The surface covered by the binder on 6-phospho-3-hexuloisomerase, from Erysipelotrichaceae, combined helical and loop residues. Its charged part held lysines and glutamates, while a methionine and a phenylalanine offered a greasier patch nearby. The binder was a 70-residue, three-helix miniprotein. The structures and the outcomes of all trials described here are computed predictions, not measurements, and the binding effects would need to be confirmed by experiment.

Target sequence: MNIKHFYRVVLDELHKAERSIDESAFSQLQTILRDSHHIYVTGKGRSGLVASTFANRLLHLGFSVSVLGEITSPHTSEQDSLIVISGSGKTETLIPIIKKAHKKDLKTVLITMNEKSEMSMFADLVIYIPGLSPKVLKKTEVQSIQPMGSLFEQTAFLFLDSFIIELMNELNIDENMMYLHHADLE

Starting binder sequence: SPFTEKELRALRLYQRNQDLKYRMEYEPGGEDDPELEQEYTDVMDELHAALRELDEEEFERVKAAIHAMQ

Here is the predicted structure of the unmutated complex.
């Protein structure tokens, strides 16, 4: 049983990922979210779970937010935003969603490890999160022993949680105030 | 200004990819055609490889051209 060793390896990978993160992209995300009437968040598989954790924390901060599997709401407007989490940037079920949101003038955000993709062509903001590179590392890529998109998903989760802490500070919201919002919504 | 060879390749692959998506969705039997599905997969992979070869300026030009065609 080598679970503690693999835990340390994962932590080392996450630590290396920090160098690749552009804080200016998160400043732009903050502006988009604060200007939004409603925020839609989506992803597929484990990236969808990350989207749900982020939506849940935004709700605790008092934002109007929901998780979307596809755009089915009868009332979306250009004052709304869509956040898509997709490691590849080519998840077939998400492509029509971001294209439709973009055509409806929603602010579209793509969180991805692939900045040049079909999805990124329909994103107003692209946020790079490093992930697996099978052969040659770019300066911003991180090698990983983990399966599939695990490093991307873990890094996205941690940076979005770090971003929530930044929002708490900027909005002057403490843990007690978040707890009160949580109790209201249960 | 004229498109580079890299930009033209990406534009041709985008057009082909969209055509294959349309044929899979709207042609009779297209949803269940394994040859059409394989061609779509191959073109999608080629498209994304071609997009990654573009520099930032080239990518923005290709993106603008695609938006103008919508």
């Amino acid at each position: 049983m080598n679970i503690k060793h693999f835990y340390r390896v994962v932590l080392d990978e996450l630590h290396k990922a920090e160098r690749s993160i552009d804080e200016s992209a998160f400043s732009q995300l903050q502006t988009i979210l604060r200007d939004s009437h409603h925020i839609y968040v989506t992803g597929k598989g484990r990236s969808g779970l990350v989207a749900s954790t982020f939506a849940n924390r935004l709700l605790h901060l008092g934002f109007s937010v929901s998780v979307l599997g596809e755009i089915t709401s009868p009332h979306t407007s250009e004052q709304d935003s869509l956040i898509v989490i997709s490691g590849s940037g080519k998840t077939e079920t998400l492509i029509p969603i971001i294209k439709k949101a973009h055509k409806k003038d929603l602010k579209t955000v793509l969180i991805t490890m692939n900045e040049k993709s079909e999805m990124s062509m329909f994103a107003d903001l692209v946020i790079y999160i490093p992930g697996l590179s099978p052969k040659v590392l770019k300066k911003t890529e991180v090698q990983s022993i983990q399966p599939m998109g695990s490093l991307f998903e873990q890094t996205a989760f941690l940076f979005l949680d770090s971003f929530i802490i930044e929002l708490m500070n900027e909005l002057n919201i403490d843990e007690n105030m978040m707890y009160l919002h949580h109790a209201d919504l249960e | 200004s004229p498109f580079t060879e890299k930009e033209l390749r990406a534009l041709r692959l985008y057009q082909r990819n969209q055509d294959l998506k349309y044929r899979m969705e709207y042609e009779p039997g297209g949803e269940d055609d394994p040859e059409l599905e394989q061609e779509y997969t191959d073109v999608m992979d080629e498209l994304h490889a071609a997009l990654r070869e573009l520099d930032e300026e080239e990518f923005e030009r290709v993106k603008a051209a695609i938006h103008a065609m919508q």

In the starting model, helix 1 of the binder placed Tyr14, Gln18 and Lys21 near target Glu118, with Gln18 also hydrogen-bonded to target Lys99. Helix 2 ran along target Lys90, Glu92 and Ser117, and helix 3 lay over target Lys116, Met121 and Phe122. Each trial below altered the current lead, meaning the best-ranked design so far.

The first trial made the substitutions Tyr40Lys, on helix 2, and Glu56Arg, at the start of helix 3. Tyr40 had packed against target Glu92, and Glu56 had formed a salt bridge with target Lys116. The variant ranked about level with the starting design, which remained the current lead. Lys40 gained a salt bridge with target Glu92, whereas Arg56 had no steady contact. The likely reason is that one favorable charge pairing was gained as another was lost.

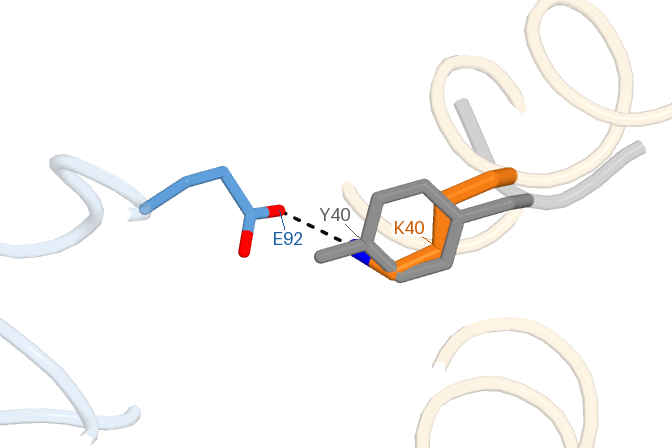
Tyr40Lys beside target Glu92, with the old side chain in gray, the new one in orange and the target in blue. Throughout, dashed lines are the polar contacts of just the one model drawn; only those that persist from model to model count as bonds in the text.

The second trial combined Tyr14Ser, Asn17Phe and Lys21Gln on helix 1 with His67Val on helix 3. Tyr14 had packed on target Glu118, Asn17 had grazed it, and Lys21 had formed a salt bridge with it. His67 had hydrogen-bonded to the backbone of target Met121 and packed on target Phe122. The variant ranked far worse and was dropped. Its placement could not be modelled confidently, so no new contacts can be described. Losing the Tyr14 ring and the Lys21 charge beside target Glu118 may have contributed, but the four changes were not separated.

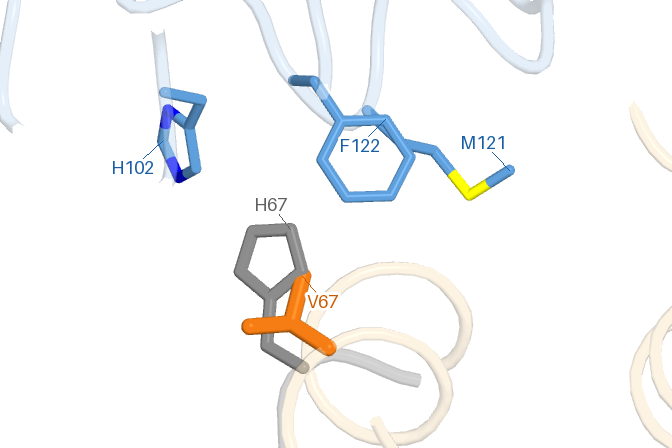
His67Val, laid onto the earlier design's pose, near target His102, Met121 and Phe122.

The third trial made two helix 2 substitutions, Met44Phe and Arg52Gln. Met44 had only brushed target Glu92, and Arg52 had lightly touched target Asn114 and Lys116. The variant ranked better and became the current lead. Phe44 packed on target Lys90, Glu92 and Ile95, while Gln52 hydrogen-bonded to target Asn114 and to the backbone of target Lys116. Tyr40's packing on target Glu92 and Asp45's salt bridge with target Lys90 disappeared. The larger aromatic surface and a neutral polar group near a lysine probably outweighed those losses, in proportions left unresolved.

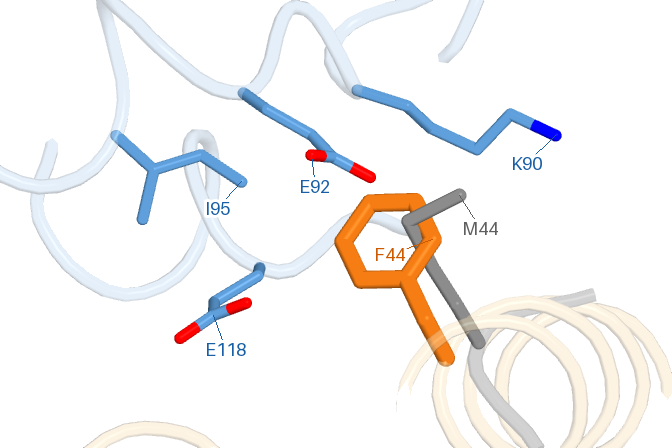
Met44Phe among target Lys90, Glu92, Ile95 and Glu118.

The fourth trial paired Leu51Asp on helix 2 with Phe59Tyr on helix 3. In the current lead, Leu51 packed on target Ser117, and Phe59 packed on target Lys116 and Met121. This version ranked far worse, leaving the lead unchanged. The model gave no trustworthy binding arrangement. Both substitutions added polarity where nonpolar side chains had packed, a plausible cause, though neither was tested alone.

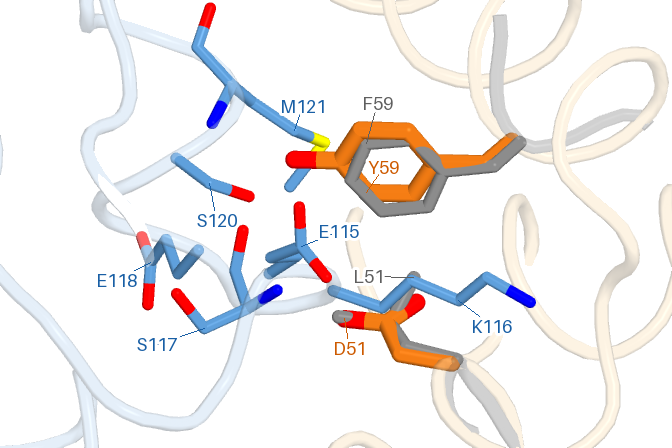
Phe59Tyr and Leu51Asp, laid onto the earlier design's pose, near target Lys116, Ser117 and Met121.

The fifth trial joined Gln18Glu on helix 1, His48Tyr on helix 2, Leu54Arg in the following loop and Phe59Gln on helix 3. Gln18 hydrogen-bonded to target Lys99 and Glu118. His48 packed on target Lys90 and Ser117 and hydrogen-bonded to the backbone of target Glu118. Leu54 contributed a hydrogen bond from its own backbone to target Lys116, and Phe59 packed on target Lys116 and Met121. The set ranked far worse and was not kept. No reliable pose emerged to show replacement contacts. Glu18 would have brought a negative charge near target Glu118, one possible problem among four.

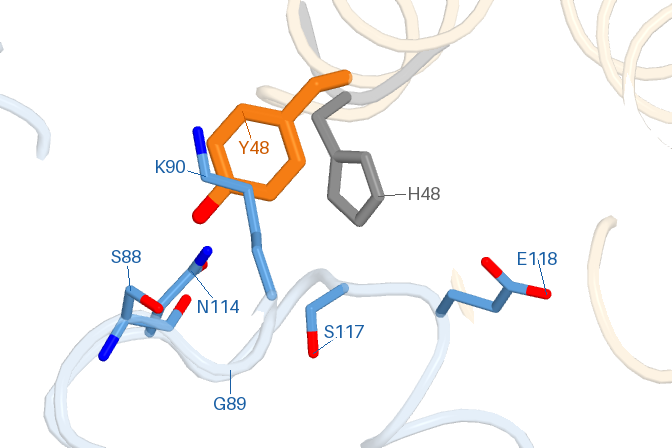
His48Tyr, laid onto the earlier design's pose, near target Lys90, Ser117 and Glu118.

The sixth trial changed His48Phe and Gln52Ala on helix 2 and His67Tyr on helix 3. His48 and His67 each combined packing with a hydrogen bond to target backbone, at Glu118 and Met121 respectively; Gln52 hydrogen-bonded to target Asn114 and the backbone of target Lys116. The result ranked far worse, and the current lead stood. The new side chains could not be placed with confidence. Phe48 and Ala52 cannot make side-chain hydrogen bonds, which may explain part of the drop.

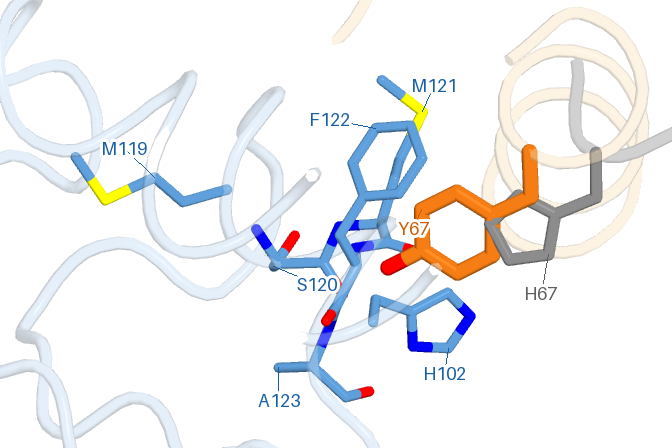
His67Tyr, laid onto the earlier design's pose, near target His102, Met121 and Phe122.

The seventh trial combined Lys21His on helix 1, Asp55Ser in the loop and Phe59Leu on helix 3. Lys21 now only grazed target Ile95, and Asp55 only grazed target Lys116, whereas Phe59 packed on target Lys116 and Met121. The variant ranked far worse and was set aside. Its contacts remained unresolved. Loss of the aromatic ring at position 59 is the likeliest contributor, since the other two residues had made little contact.

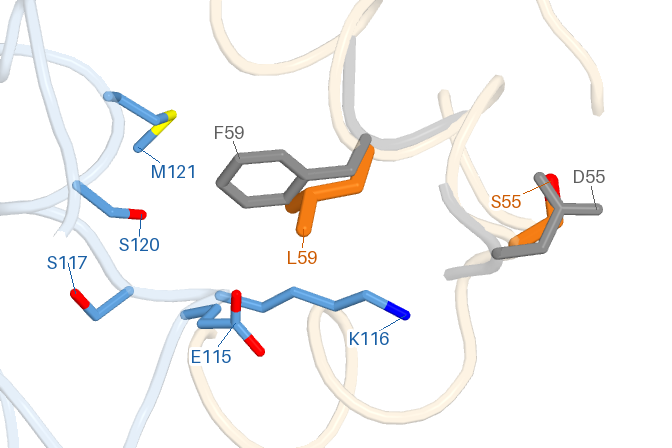
Phe59Leu and Asp55Ser, laid onto the earlier design's pose, near target Lys116, Ser117 and Met121.

The eighth trial made Tyr40Phe and Ala49Asp on helix 2, with Glu56Asp and Lys63Ile on helix 3. Tyr40 and Glu56 had slight contacts with target Glu92 and Lys116, respectively, Ala49 had none, and Lys63 packed on target Met121. The combination ranked far worse, so none of it was carried forward. No dependable interface was predicted. The earlier contacts do not explain so large a fall, although Lys63 was the only one of the four with substantial packing.

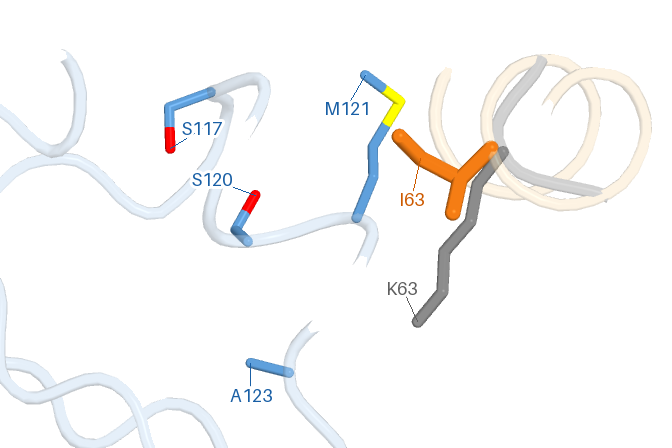
Lys63Ile, laid onto the earlier design's pose, near target Ser120, Met121 and Ala123.

The ninth trial made Phe44Leu and Leu47Ala, both on helix 2. Phe44 packed on target Lys90, Glu92 and Ile95; Leu47 had no steady target contact. The variant ranked worse, and Phe44 and Leu47 were retained. Leu44 kept only the packing on target Glu92, and Ala47 remained out of contact. Tyr40 and Asp45 regained their contacts with target Glu92 and Lys90, but Tyr14 lost a hydrogen bond to target Lys99 and His48 lost its bond to the backbone of target Glu118. The smaller, nonaromatic side chain at position 44 probably covered too little surface.

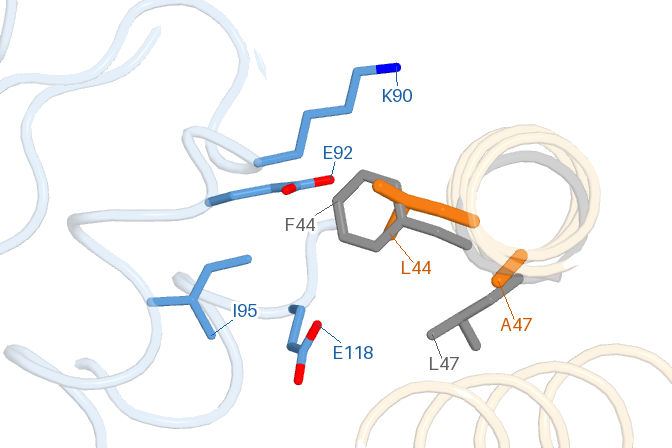
Phe44Leu and Leu47Ala, near target Lys90, Glu92, Ile95 and Glu118.

The tenth trial placed Leu51Tyr and Gln52Phe on helix 2 and Phe59Tyr on helix 3. Leu51 packed on target Ser117, Gln52 hydrogen-bonded to target Asn114 and the backbone of target Lys116, and Phe59 packed on target Lys116 and Met121. The trio ranked far worse and was rejected. Its interface was too uncertain to interpret. Phe52 could not replace the glutamine's hydrogen bonds, one probable cost among three substitutions not tested individually.

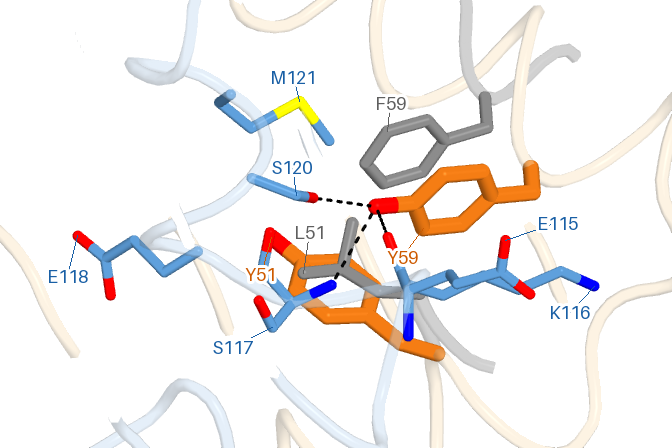
Phe59Tyr and Leu51Tyr, near target Lys116, Ser117, Glu118 and Met121.

The eleventh trial made Lys21Tyr on helix 1 with His48Asn and Gln52Leu on helix 2. Lys21 merely grazed target Ile95. His48 packed on target Lys90 and Ser117 and bonded to the backbone of target Glu118, while Gln52 bonded to target Asn114 and the backbone of target Lys116. This variant ranked far worse, and the lead was unchanged. Again, new contacts could not be assigned. Leu52 lacked the polar group needed for hydrogen bonding, a likely but unisolated handicap.

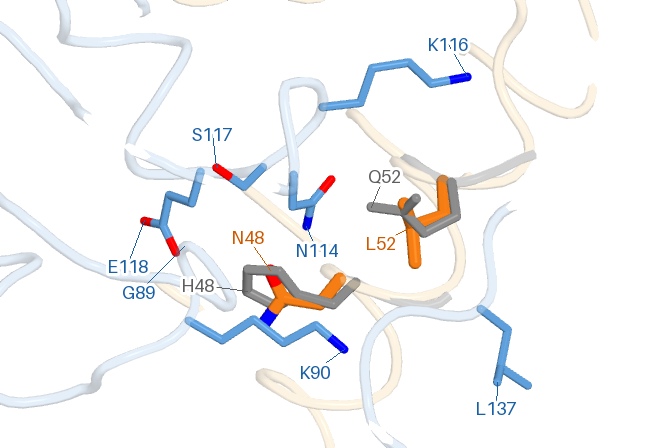
His48Asn and Gln52Leu, near target Lys90, Asn114, Lys116 and Glu118.

The twelfth trial changed Asp55Ser in the loop, and Glu56Asn and His67Val on helix 3. Asp55 and Glu56 each had a slight contact with target Lys116; His67 bonded to the backbone of target Met121 and packed on target Phe122. The variant ranked better and became the current lead. Ser55 still only grazed target Lys116, Asn56 hydrogen-bonded to it, and Val67 kept the packing on target Phe122 without the backbone bond. Leu51 gained packing on target Met121 and Lys63 a hydrogen bond to the backbone of target Ala123, while Tyr14 lost its packing on target Met121. The new polar contact at position 56 may have helped, but the substitutions shared the result.

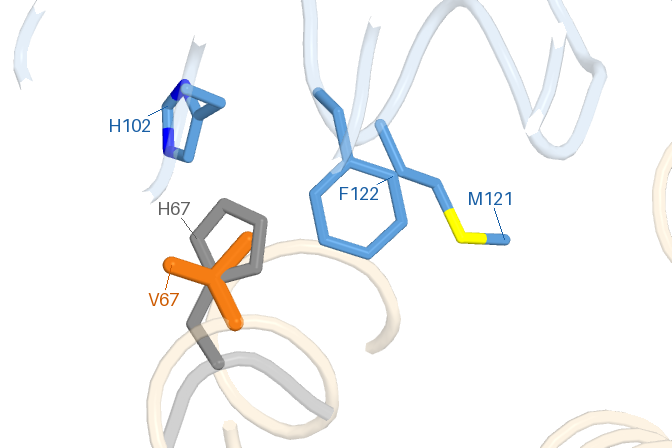
His67Val near target His102, Met121 and Phe122.

The thirteenth trial combined Lys21Ala on helix 1, Thr41Ala on helix 2, Ile66Val on helix 3 and Gln70Glu in the terminal loop. Lys21 and Thr41 had no steady target contact, Ile66 packed on target Met121, and Gln70 packed on target Phe122. The set ranked better and replaced the current lead. Ala21 and Ala41 stayed out of contact. Val66 packed on target Met121 and Phe122, and Glu70 kept its packing while adding a salt bridge with target Lys99. Tyr14 regained packing on target Met121 and Phe59 reached target Ser120, though Leu51 lost target Met121. Opposite charges at Glu70 and target Lys99 offer the simplest partial explanation.

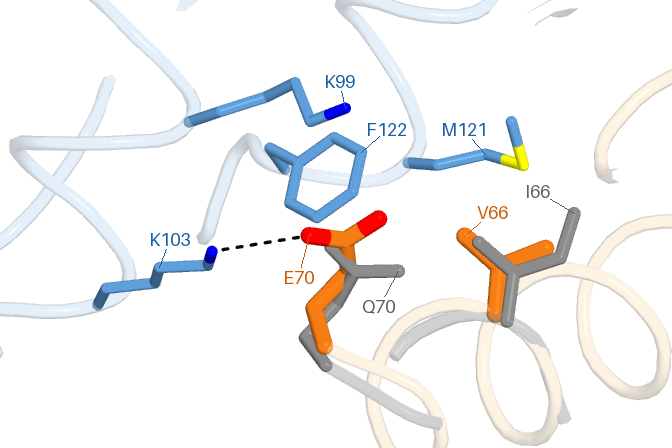
Gln70Glu and Ile66Val, near target Lys99, Lys103, Met121 and Phe122.

The fourteenth trial brought together Leu51Thr on helix 2, Asn56Asp and Phe59Trp on helix 3, and Glu70Asp in the terminal loop. Leu51 packed on target Lys116 and Ser117, and Asn56 hydrogen-bonded to target Lys116. Phe59 packed on target Lys116, Ser120 and Met121; Glu70 paired with target Lys99 and packed on target Phe122. The variant ranked far worse and was discarded. The prediction did not settle on a clear pose. Altered side-chain size at several contact positions may have disturbed the fit, without showing which mattered most.

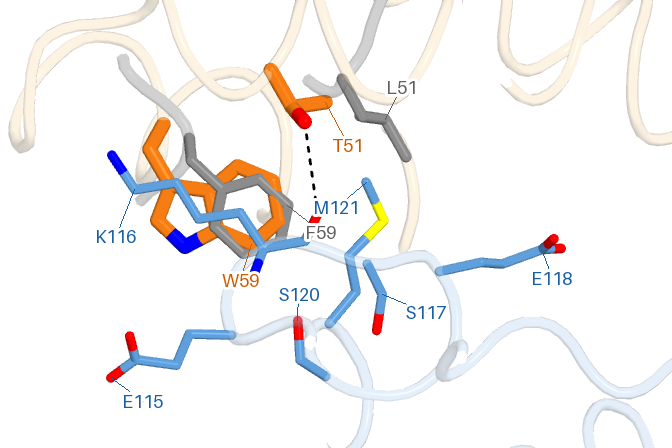
Phe59Trp and Leu51Thr, near target Lys116, Ser117, Ser120 and Met121.

The fifteenth trial changed Tyr14Gln on helix 1, Phe44Tyr on helix 2, and Phe59Leu and Lys63Ile on helix 3. Tyr14 bonded to target Lys99 and packed on target Glu118 and Met121. Phe44 packed on target Lys90, Glu92 and Ile95, and Phe59 on target Lys116, Ser120 and Met121. Lys63 packed on target Met121 and bonded to the backbone of target Ala123. The combination ranked far worse and left the lead in place. Its new contacts were indeterminate. Two aromatic rings were lost, at positions 14 and 59, which probably weakened the predicted packing.

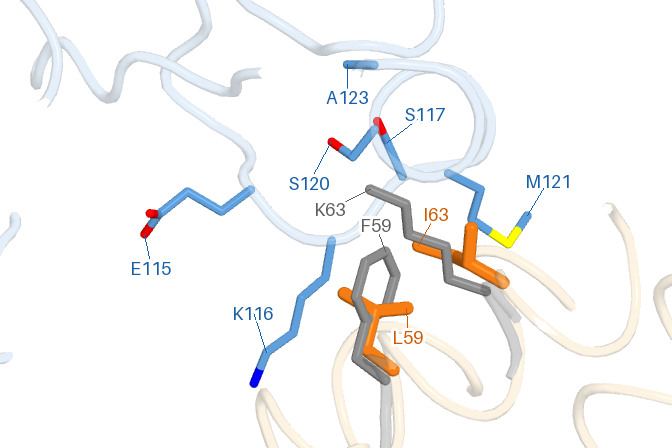
Phe59Leu and Lys63Ile, laid onto the earlier design's pose, near target Lys116, Met121 and Ala123.

The sixteenth trial paired Gln18Arg on helix 1 with Leu51Phe on helix 2. Gln18 hydrogen-bonded to target Lys99 and Glu118, and Leu51 packed on target Lys116 and Ser117. The variant ranked far worse and was not adopted. Arg18 sat close to target Lys99, while Phe51 packed on target Lys116, Ser117, Glu118 and Met121. Tyr14 lost packing on target Met121, Phe59 lost target Ser120, and Lys63 lost its bond to the backbone of target Ala123. Repulsion between like charges at Arg18 and target Lys99 is a likely cause; the wider contact of Phe51 did not compensate.

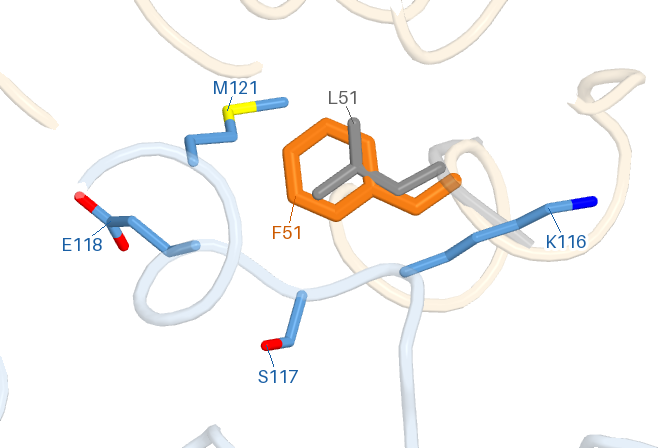
Leu51Phe near target Lys116, Ser117, Glu118 and Met121.

The best-ranked design was therefore the lead established in the thirteenth trial, which ranked far better than the starting binder.

Final binder sequence: SPFTEKELRALRLYQRNQDLAYRMEYEPGGEDDPELEQEYADVFDELHAALQELSNEEFERVKAAVVAME

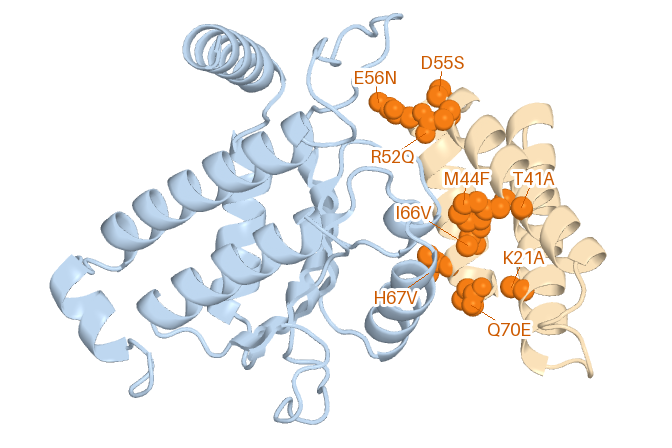
The whole final complex, with the target in pale blue, the binder in pale orange and the side chains that differ from the start as orange spheres.

Taken together, the predictions favored a binder that met this target with aromatic packing and well-placed polar groups. Position 44 had the clearest preference: phenylalanine accompanied a gain over methionine, and leucine and tyrosine appeared only in lower-ranked variants. Phenylalanine at 59 and leucine at 51 also appeared worth keeping, since every replacement tried belonged to a far worse set, though none was tested alone. Tyr14 was likewise best left in place. Near target Lys99, the predictions favored neutral glutamine at 18 and acidic glutamate at 70; a positive charge at 18 looked risky. Glutamine at 52 and asparagine at 56 suited the polar surface around target Asn114 and Lys116, and His48 and Lys63 were best retained, with the same caution about combined changes. Small nonpolar valines at 66 and 67 suited target Met121 and Phe122. His67Val occurred in both a far worse and a better set, a reminder that a substitution should not be judged from a single combination. Positions 21 and 41, by contrast, tolerated alanine in a better-ranked set and seemed to carry little of the interface.